# Minibinder variants against a Burkholderiales DUF600 family protein

Target, a DUF600 family protein from Burkholderiales (possibly one domain of it): MESKDVGISKEVGKYLYRIAPEDAKIILMIAVLSPEGDVGRFEFYSNNGVAEGTFSVSDADVKKLIDLLGEHQQFMVSNNQPAWTRCEFTVNVDSDKFSMELGYEGDMFKLGSLR

Starting minibinder: NPGITVRWIIDIKTNDVALSYSAKRNGEVAARAEARLRAAGLAVEREERDGRIILFLKNPKKPVHQMLV

Computed backbone of the complex, before any changes:
Amino acid sequence: MESKDVGISKEVGKYLYRIAPEDAKIILMIAVLSPEGDVGRFEFYSNNGVAEGTFSVSDADVKKLIDLLGEHQQFMVSNNQPAWTRCEFTVNVDSDKFSMELGYEGDMFKLGSLR
Amino acid sequence: NPGITVRWIIDIKTNDVALSYSAKRNGEVAARAEARLRAAGLAVEREERDGRIILFLKNPKKPVHQMLV
């Protein structure tokens, strides 16, 4: 049985695969999320083995991705991990692998930046 | 204070997990994660290459998410 964070990440990967350009071999999402998990900023990139570029998603797609990433962040916090605020999510289509690079803002670890 | 990052790579078919940390920036974080994973009874294979510490876990059956950072 997989843990909830892995399950959420698989859903993110499947979603990105569905909305990315059809010929993509590598899909990259860079997401910056508030510590509360309710506001985010997103960039999307794809590479088809010949060329790389950006792609756009709908407002509904952004809302869905915020919901999924917020659930992941909140699950991690509920399991004694700090709230990550930056995520670089990569889908490797050919290898059926994804990776998720989590970054933590210095504000979480600085004295006086907590409210 | 150097930023903390952790990259985890999941093989969708096997659920094998790799955790990757900067050896220079996050060496202590990686060492604590390795110790926690081993203490939880997970089989961890450690490698260090290209400036990174990589912890390999074959289809871990116990929570990994509590031990990343």

All structures and effects on binding described here were predicted by computation, and none was measured.

## The C-terminal loop

The first mutant evaluated was Q66A, which was predicted to bind about as strongly as its parent, the starting design. Binder Gln66 had hydrogen-bonded to target Asn79. Alanine lost that bond but still rested against Asn79 and kept the backbone hydrogen bond to target Gln81, so the side-chain amide appeared dispensable. The change was not carried forward.

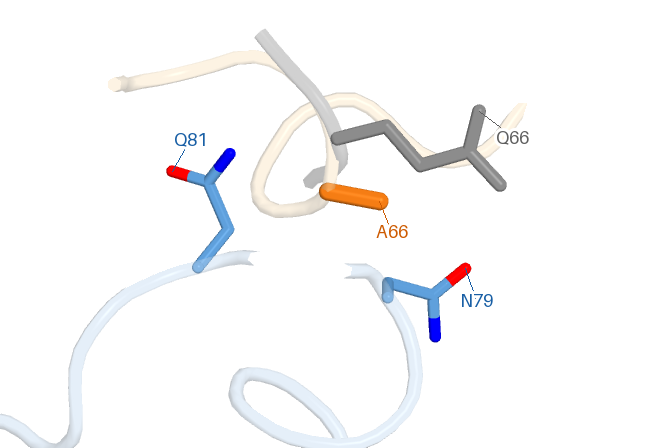
Q66A beside target Asn79 and Gln81, with the old side chain in gray, the new one in orange and target residues in blue. Each close-up shows one of several predicted models, with close polar atoms joined by dashes; the text counts only contacts that most of the models share.

As for L68F, the binder ended up with about the same predicted binding as before. Binder Leu68 had lain against target Met76, whereas phenylalanine met target Pro82 and Tyr104 and made a backbone hydrogen bond to target Gln81. One nonpolar contact seems to have been traded for others of similar worth. The parent kept its leucine.

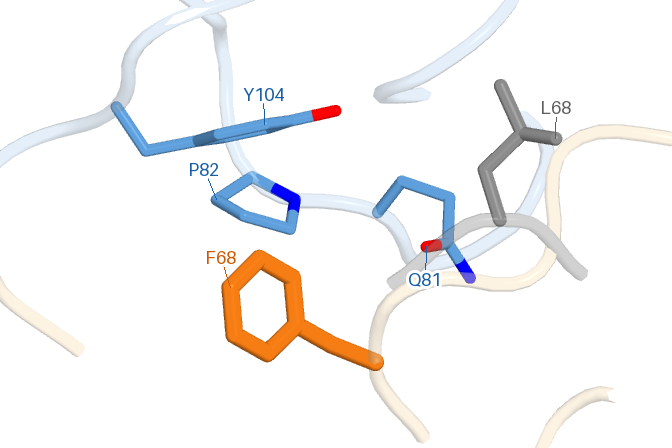
L68F near target Gln81, Pro82 and Tyr104, with the old binder laid onto the new pose.

## The paired strands and the loops around them

With W8I+I9D, predicted binding improved greatly. Both positions lay in the binder's first strand, which paired backbone to backbone with a target strand. Binder Trp8 had touched target Asp5, Val6, Ser9, His72 and Met100; the smaller isoleucine kept the backbone bond to Met100 and leaned on target Leu102. Binder Asp9 hydrogen-bonded to target Ser99, which isoleucine had only touched. A compact, strand-favoring side chain at 8 and a polar partner for the serine may both have helped, but their shares could not be separated. This mutant became the parent.

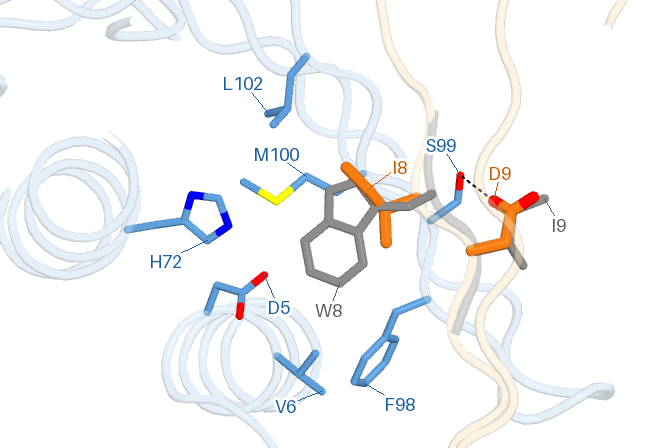
W8I+I9D among target Asp5, Val6, His72, Phe98, Ser99, Met100 and Leu102.

V6F+D9G was evaluated next and was predicted to bind far more weakly than the parent. Binder Val6 had shared a backbone bond with target Leu102 and nestled against it and target Tyr104, while binder Asp9 had bonded to target Ser99. The mutant could not be placed reliably on the target. Phenylalanine may have crowded the paired strands, or flexible glycine may have loosened them. Neither change was kept.

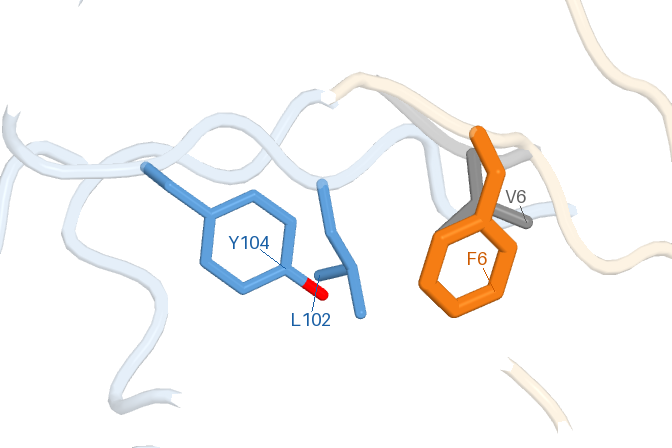
V6F beside target Leu102 and Tyr104.

As for I12P+M67L, modelled binding ended up about where it had been. In the loop after the first strand, binder Ile12 had made a backbone hydrogen bond to target Asp96. Proline, which has no backbone NH, lost that bond but stayed against target Asp96 and Phe98 and also reached Lys10. Binder Met67 had only grazed target Gln81; leucine bonded to it through the backbone and touched target Tyr104. Gains and losses may have cancelled, and the parent was unchanged.

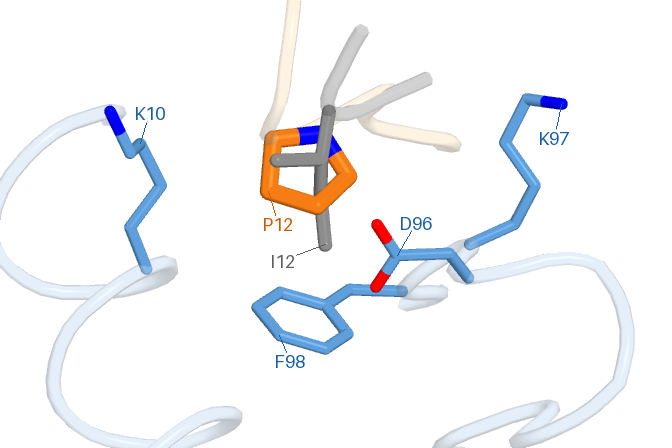
I12P among target Lys10, Asp96, Lys97 and Phe98.

With V69T, predicted binding held steady. The binder's terminal Val69 had covered target Pro82 and Tyr104 and made a backbone bond to target Gln81, whereas the more polar threonine found no lasting contact. New contacts elsewhere, including binder Pro63 on target Phe75, may have compensated. Valine was retained.

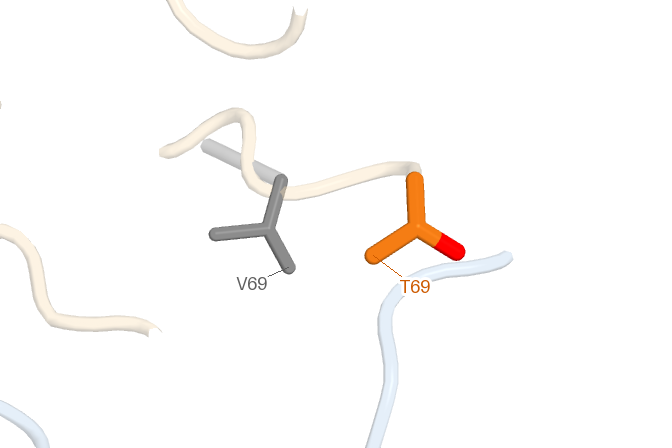
V69T, with the old binder laid onto the new pose and no target residue close enough to be drawn.

When V6Y+I8L was evaluated, it was predicted to bind far more weakly than the parent. Binder Val6 and Ile8 had both rested on target Leu102 while their backbones bonded to the target strand. No trustworthy arrangement of the mutant complex emerged. Both changes removed β-branched side chains, which favor strands, and tyrosine added bulk, so either could have disturbed the pairing. Both were dropped.

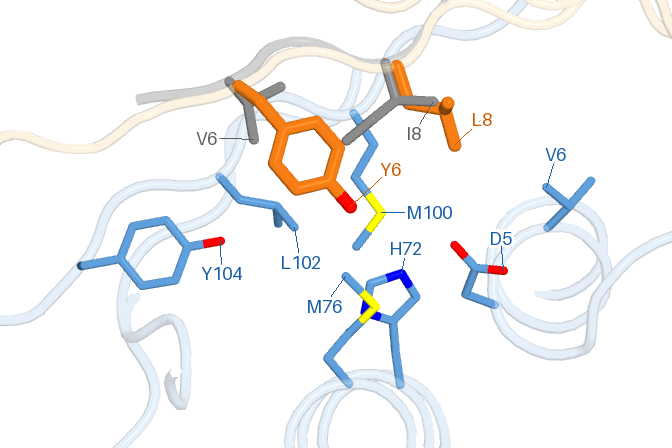
V6Y+I8L with target Asp5, Val6, His72, Met76, Met100, Leu102 and Tyr104.

As for I8D, the binder ended up binding far worse in the prediction. Binder Ile8 had joined its backbone to target Met100 and set its side chain on target Leu102; with aspartate, the binder had no dependable position on the target. Burying a charge beside these nonpolar residues was probably too costly, and aspartate also forms strands poorly. Isoleucine stayed.

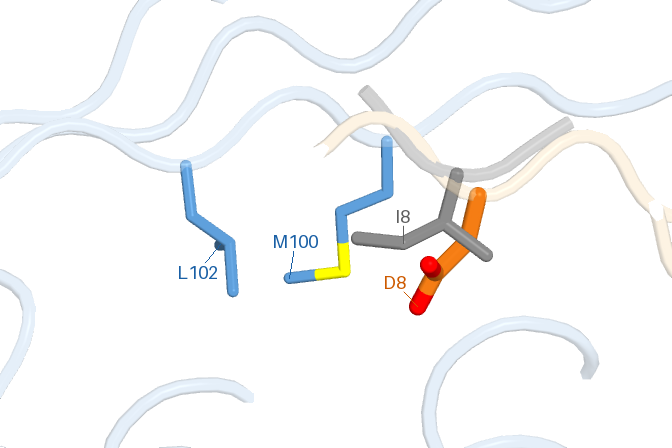
I8D beside target Met100 and Leu102.

With P2N+H65I, computed binding stayed level. Binder Pro2 had only brushed target Glu105, and asparagine made no stable contact. In the C-terminal loop, isoleucine touched the same target residues as binder His65 had (Asp5, Phe75, Met76 and Asn79) but could not repeat its hydrogen bond to Asn79. This helical patch therefore seemed to accept a nonpolar side chain. Neither change was adopted.

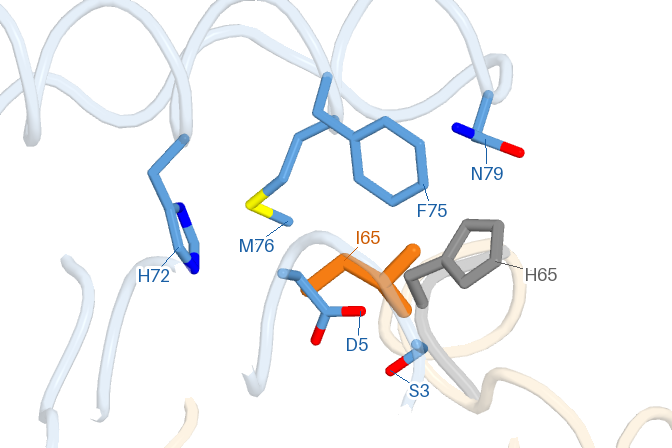
H65I among target Ser3, Asp5, His72, Phe75, Met76 and Asn79.

Evaluation of D9Y+I12M gave weaker predicted binding than the parent's. Binder Tyr9 lay on target Ser99 without the hydrogen bond that aspartate had made. Binder Met12 touched target Lys10, Asp96 and Phe98 but lost the backbone bond to Asp96, and binder Lys13 lost its salt bridge to the same residue. Proline had made a similar trade at 12 in a mutant that held level, which cast some suspicion on D9Y. The parent stood.

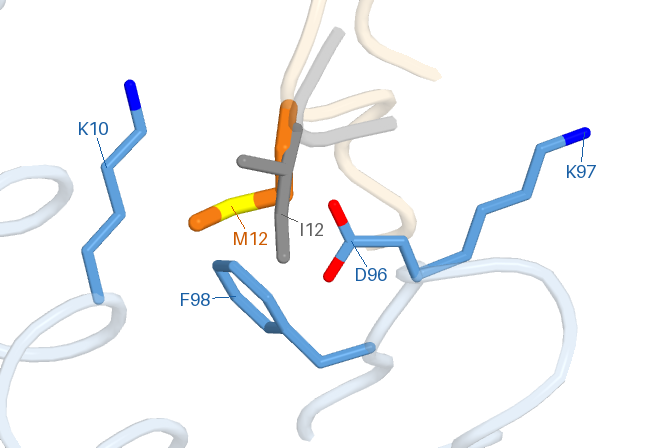
I12M among target Lys10, Asp96, Lys97 and Phe98.

As for G3N+D11R, predicted binding ended up worse. Binder Gly3 had made a backbone hydrogen bond to target Glu105, which vanished with asparagine. Binder Asp11 had sat at the fringe of target Asp96 and Lys97, and arginine pressed a positive charge against that lysine. The repulsion, the lost bond or both could account for the decline, and neither change was kept.

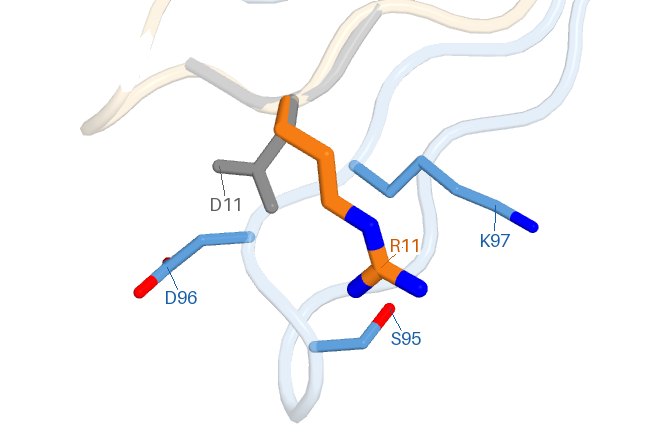
D11R beside target Ser95, Asp96 and Lys97.

## The target's helices and the neighboring strand

With Q66A, now made on the parent carrying W8I+I9D, predicted binding improved greatly. As before, alanine gave up the hydrogen bond to target Asn79 while still touching it and keeping the backbone bond to target Gln81. This time binder Pro63 met target Phe75, and the backbones of binder Val64 and His65 bonded to target Asp5, although His65 let go of target Phe75 and Met76. The smaller side chain may have allowed the loop to resettle, a benefit that apparently depended on the rest of the binder. This mutant became the parent.

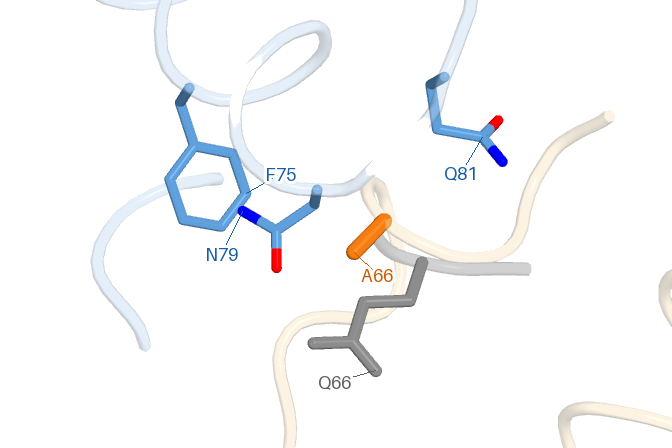
Q66A beside target Phe75, Asn79 and Gln81.

D11I+R36I was evaluated and was expected to bind far more weakly than the parent. Binder Ile11 lay against target Lys97, which aspartate had only skimmed, and binder Lys13 no longer rested on target Asp96. In the binder's helix, Arg36 had just reached target Gln81, while isoleucine made no lasting contact. Losing a negative charge near Lys97 may have mattered, but these marginal contacts did not explain so large a drop. Both changes were discarded.

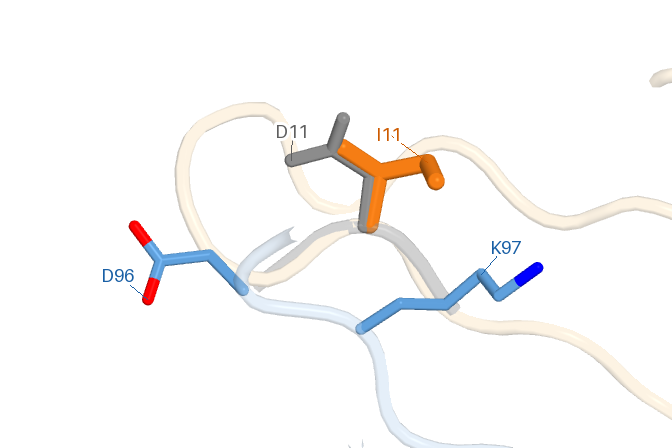
D11I beside target Asp96 and Lys97.

As for V6E+D11N, the binder ended up with far worse predicted binding. Binder Val6 had paired with target Leu102, and binder Asp11 had lain loosely by target Asp96 and Lys97. The modelled mutant complex was too uncertain for its contacts to be read. A charge beside the nonpolar Leu102 was a plausible cause, though neutralizing position 11 may have contributed. The parent was retained.

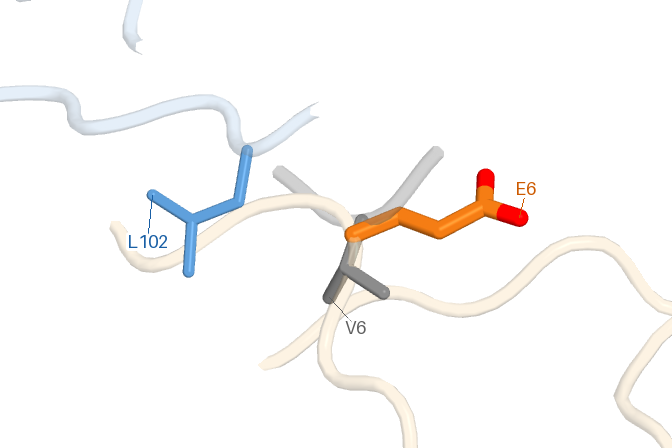
V6E beside target Leu102.

With H65M+M67F, predicted binding improved. Binder His65 had touched target Asp5 and hydrogen-bonded to target His72. Methionine kept the backbone bond to Asp5 and fitted against target Asp5, Val6 and His72, while binder Phe67, like the methionine before it, only grazed target Gln81. Elsewhere, binder Ile8 gained contact with target Met100. The contacts suggested that a flexible nonpolar chain at 65 suited the helices, although neither change was tested alone. Both were carried forward.

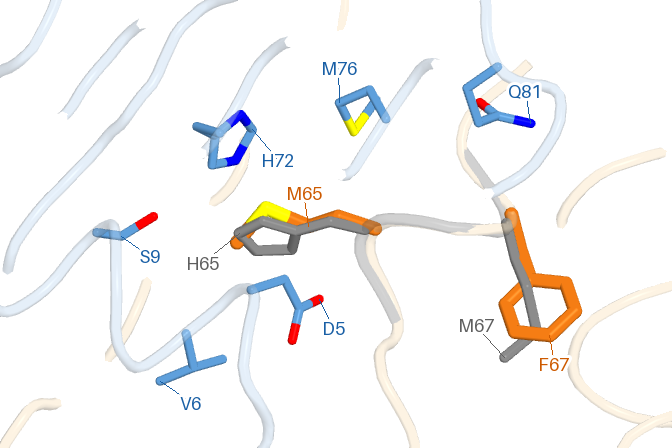
H65M+M67F with target Asp5, Val6, Ser9, His72, Met76 and Gln81.

On evaluation, K61E+M65K was predicted to bind far more weakly than this new parent. Binder position 61, in a loop, had no stable target contact with either charge. Binder Lys65 lost methionine's backbone bond to target Asp5 and moved from target Val6 and His72 toward Phe75, Met76 and Asn79. Binder Ile12 and Asn15 also lost their hydrogen bonds to target Lys10. A charge on this partly nonpolar patch may have been unfavorable, and the pair was dropped.

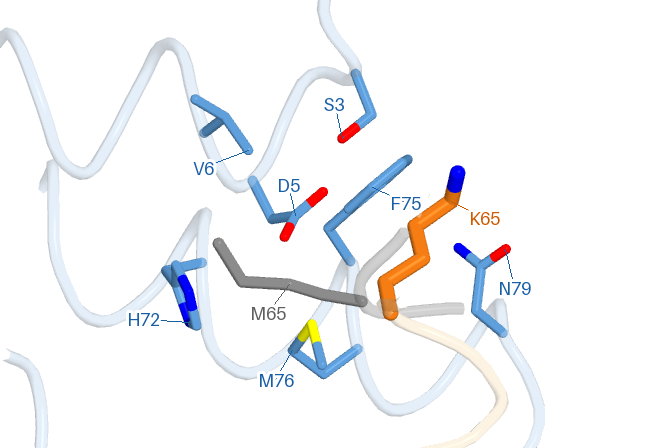
M65K among target Ser3, Asp5, Val6, His72, Phe75, Met76 and Asn79.

## The surface around target Met76 and Gln81

As for M65K+V69T, the binder ended up binding far worse in the model. Here binder Lys65 kept the backbone bond to target Asp5 and hydrogen-bonded to target Ser9 and His72, but again left target Val6. Binder Thr69 added a hydrogen bond to target Gln81 while giving up target Pro82 and Tyr104. Since V69T had been neutral on an earlier parent, lysine was the likelier cause, its new bonds perhaps not repaying the cost of taking a charge out of water. Neither change was kept.

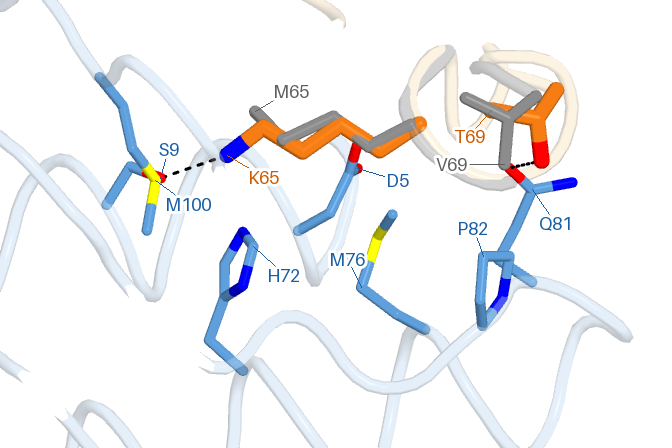
M65K+V69T with target Asp5, Ser9, His72, Met76, Gln81, Pro82 and Met100.

With N15G+L68E, predicted binding weakened sharply. In the binder's second strand, glycine removed the hydrogen bond from Asn15 to target Lys10. Binder Leu68 had rested on target Met76 with a backbone bond to target Gln81, whereas glutamate hardly reached target Asn80 and Gln81. Each change removed an anchor, so either could have been responsible. The parent stayed as it was.

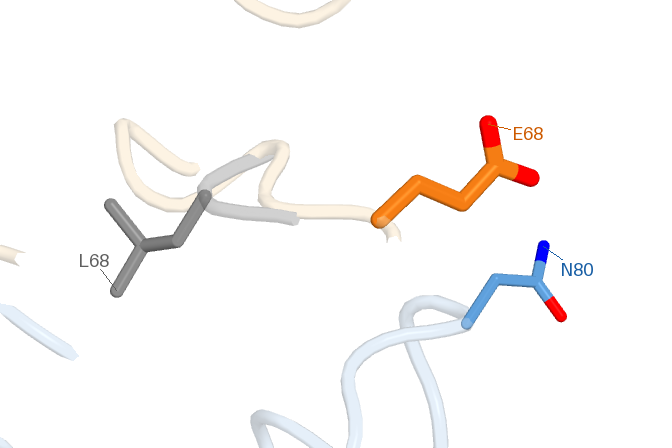
L68E near target Asn80, with the old binder laid onto the new pose.

L68W was evaluated alone and was predicted to bind far more weakly than the parent. Tryptophan kept leucine's contact with target Met76 and reached target Leu102, but lost the backbone bond to target Gln81. Binder Met65 also came off target Val6. Phenylalanine had been tolerated at 68 in the starting design, so the still larger indole may have been too much for the loop in this parent. Leucine was retained.

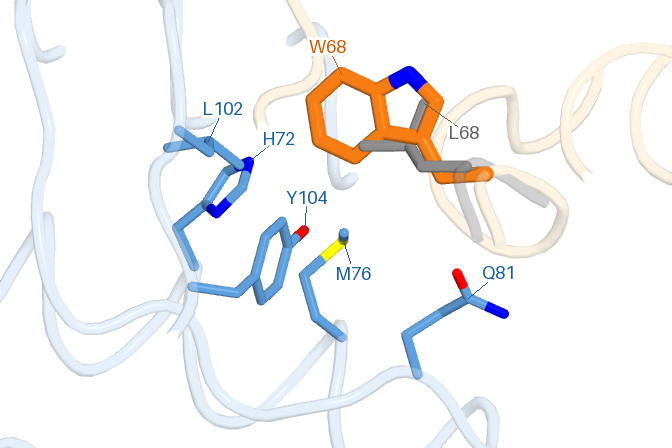
L68W among target His72, Met76, Gln81, Leu102 and Tyr104.

## The whole interface

The best design overall carried W8I+I9D+H65M+Q66A+M67F and was predicted to bind far more strongly than the starting design, with a confidently modelled interface.

Its sequence: NPGITVRIDIDIKTNDVALSYSAKRNGEVAARAEARLRAAGLAVEREERDGRIILFLKNPKKPVMAFLV

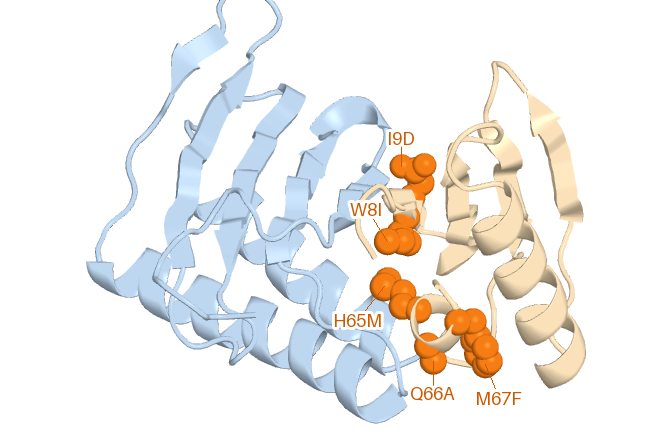
The final complex, with the target in pale blue, the binder in pale orange and the side chains that differ from the start as orange spheres.

The predictions favored a binder strand whose positions 6, 8, 10 and 12 paired through the backbone with target Leu102, Met100, Phe98 and Asp96. On the binder, they preferred compact β-branched side chains at 6 and 8 (valine and isoleucine), Asp9 facing target Ser99, Asp11 near target Lys97 and Asn15 reaching target Lys10, although most of this evidence came from paired changes. In the binder's C-terminal loop, they favored methionine at 65 against target Val6 and His72, a small alanine at 66 by target Asn79, and leucine at 68 on target Met76, with backbone bonds to target Asp5 and Gln81.

The clearest things to avoid in the binder were aspartate at 8 and tryptophan at 68, each of which sharply lowered predicted binding on its own. Paired changes also argued against aromatic or acidic side chains at 6, lysine at 65, glutamate at 68, and giving up the aspartates at 9 and 11.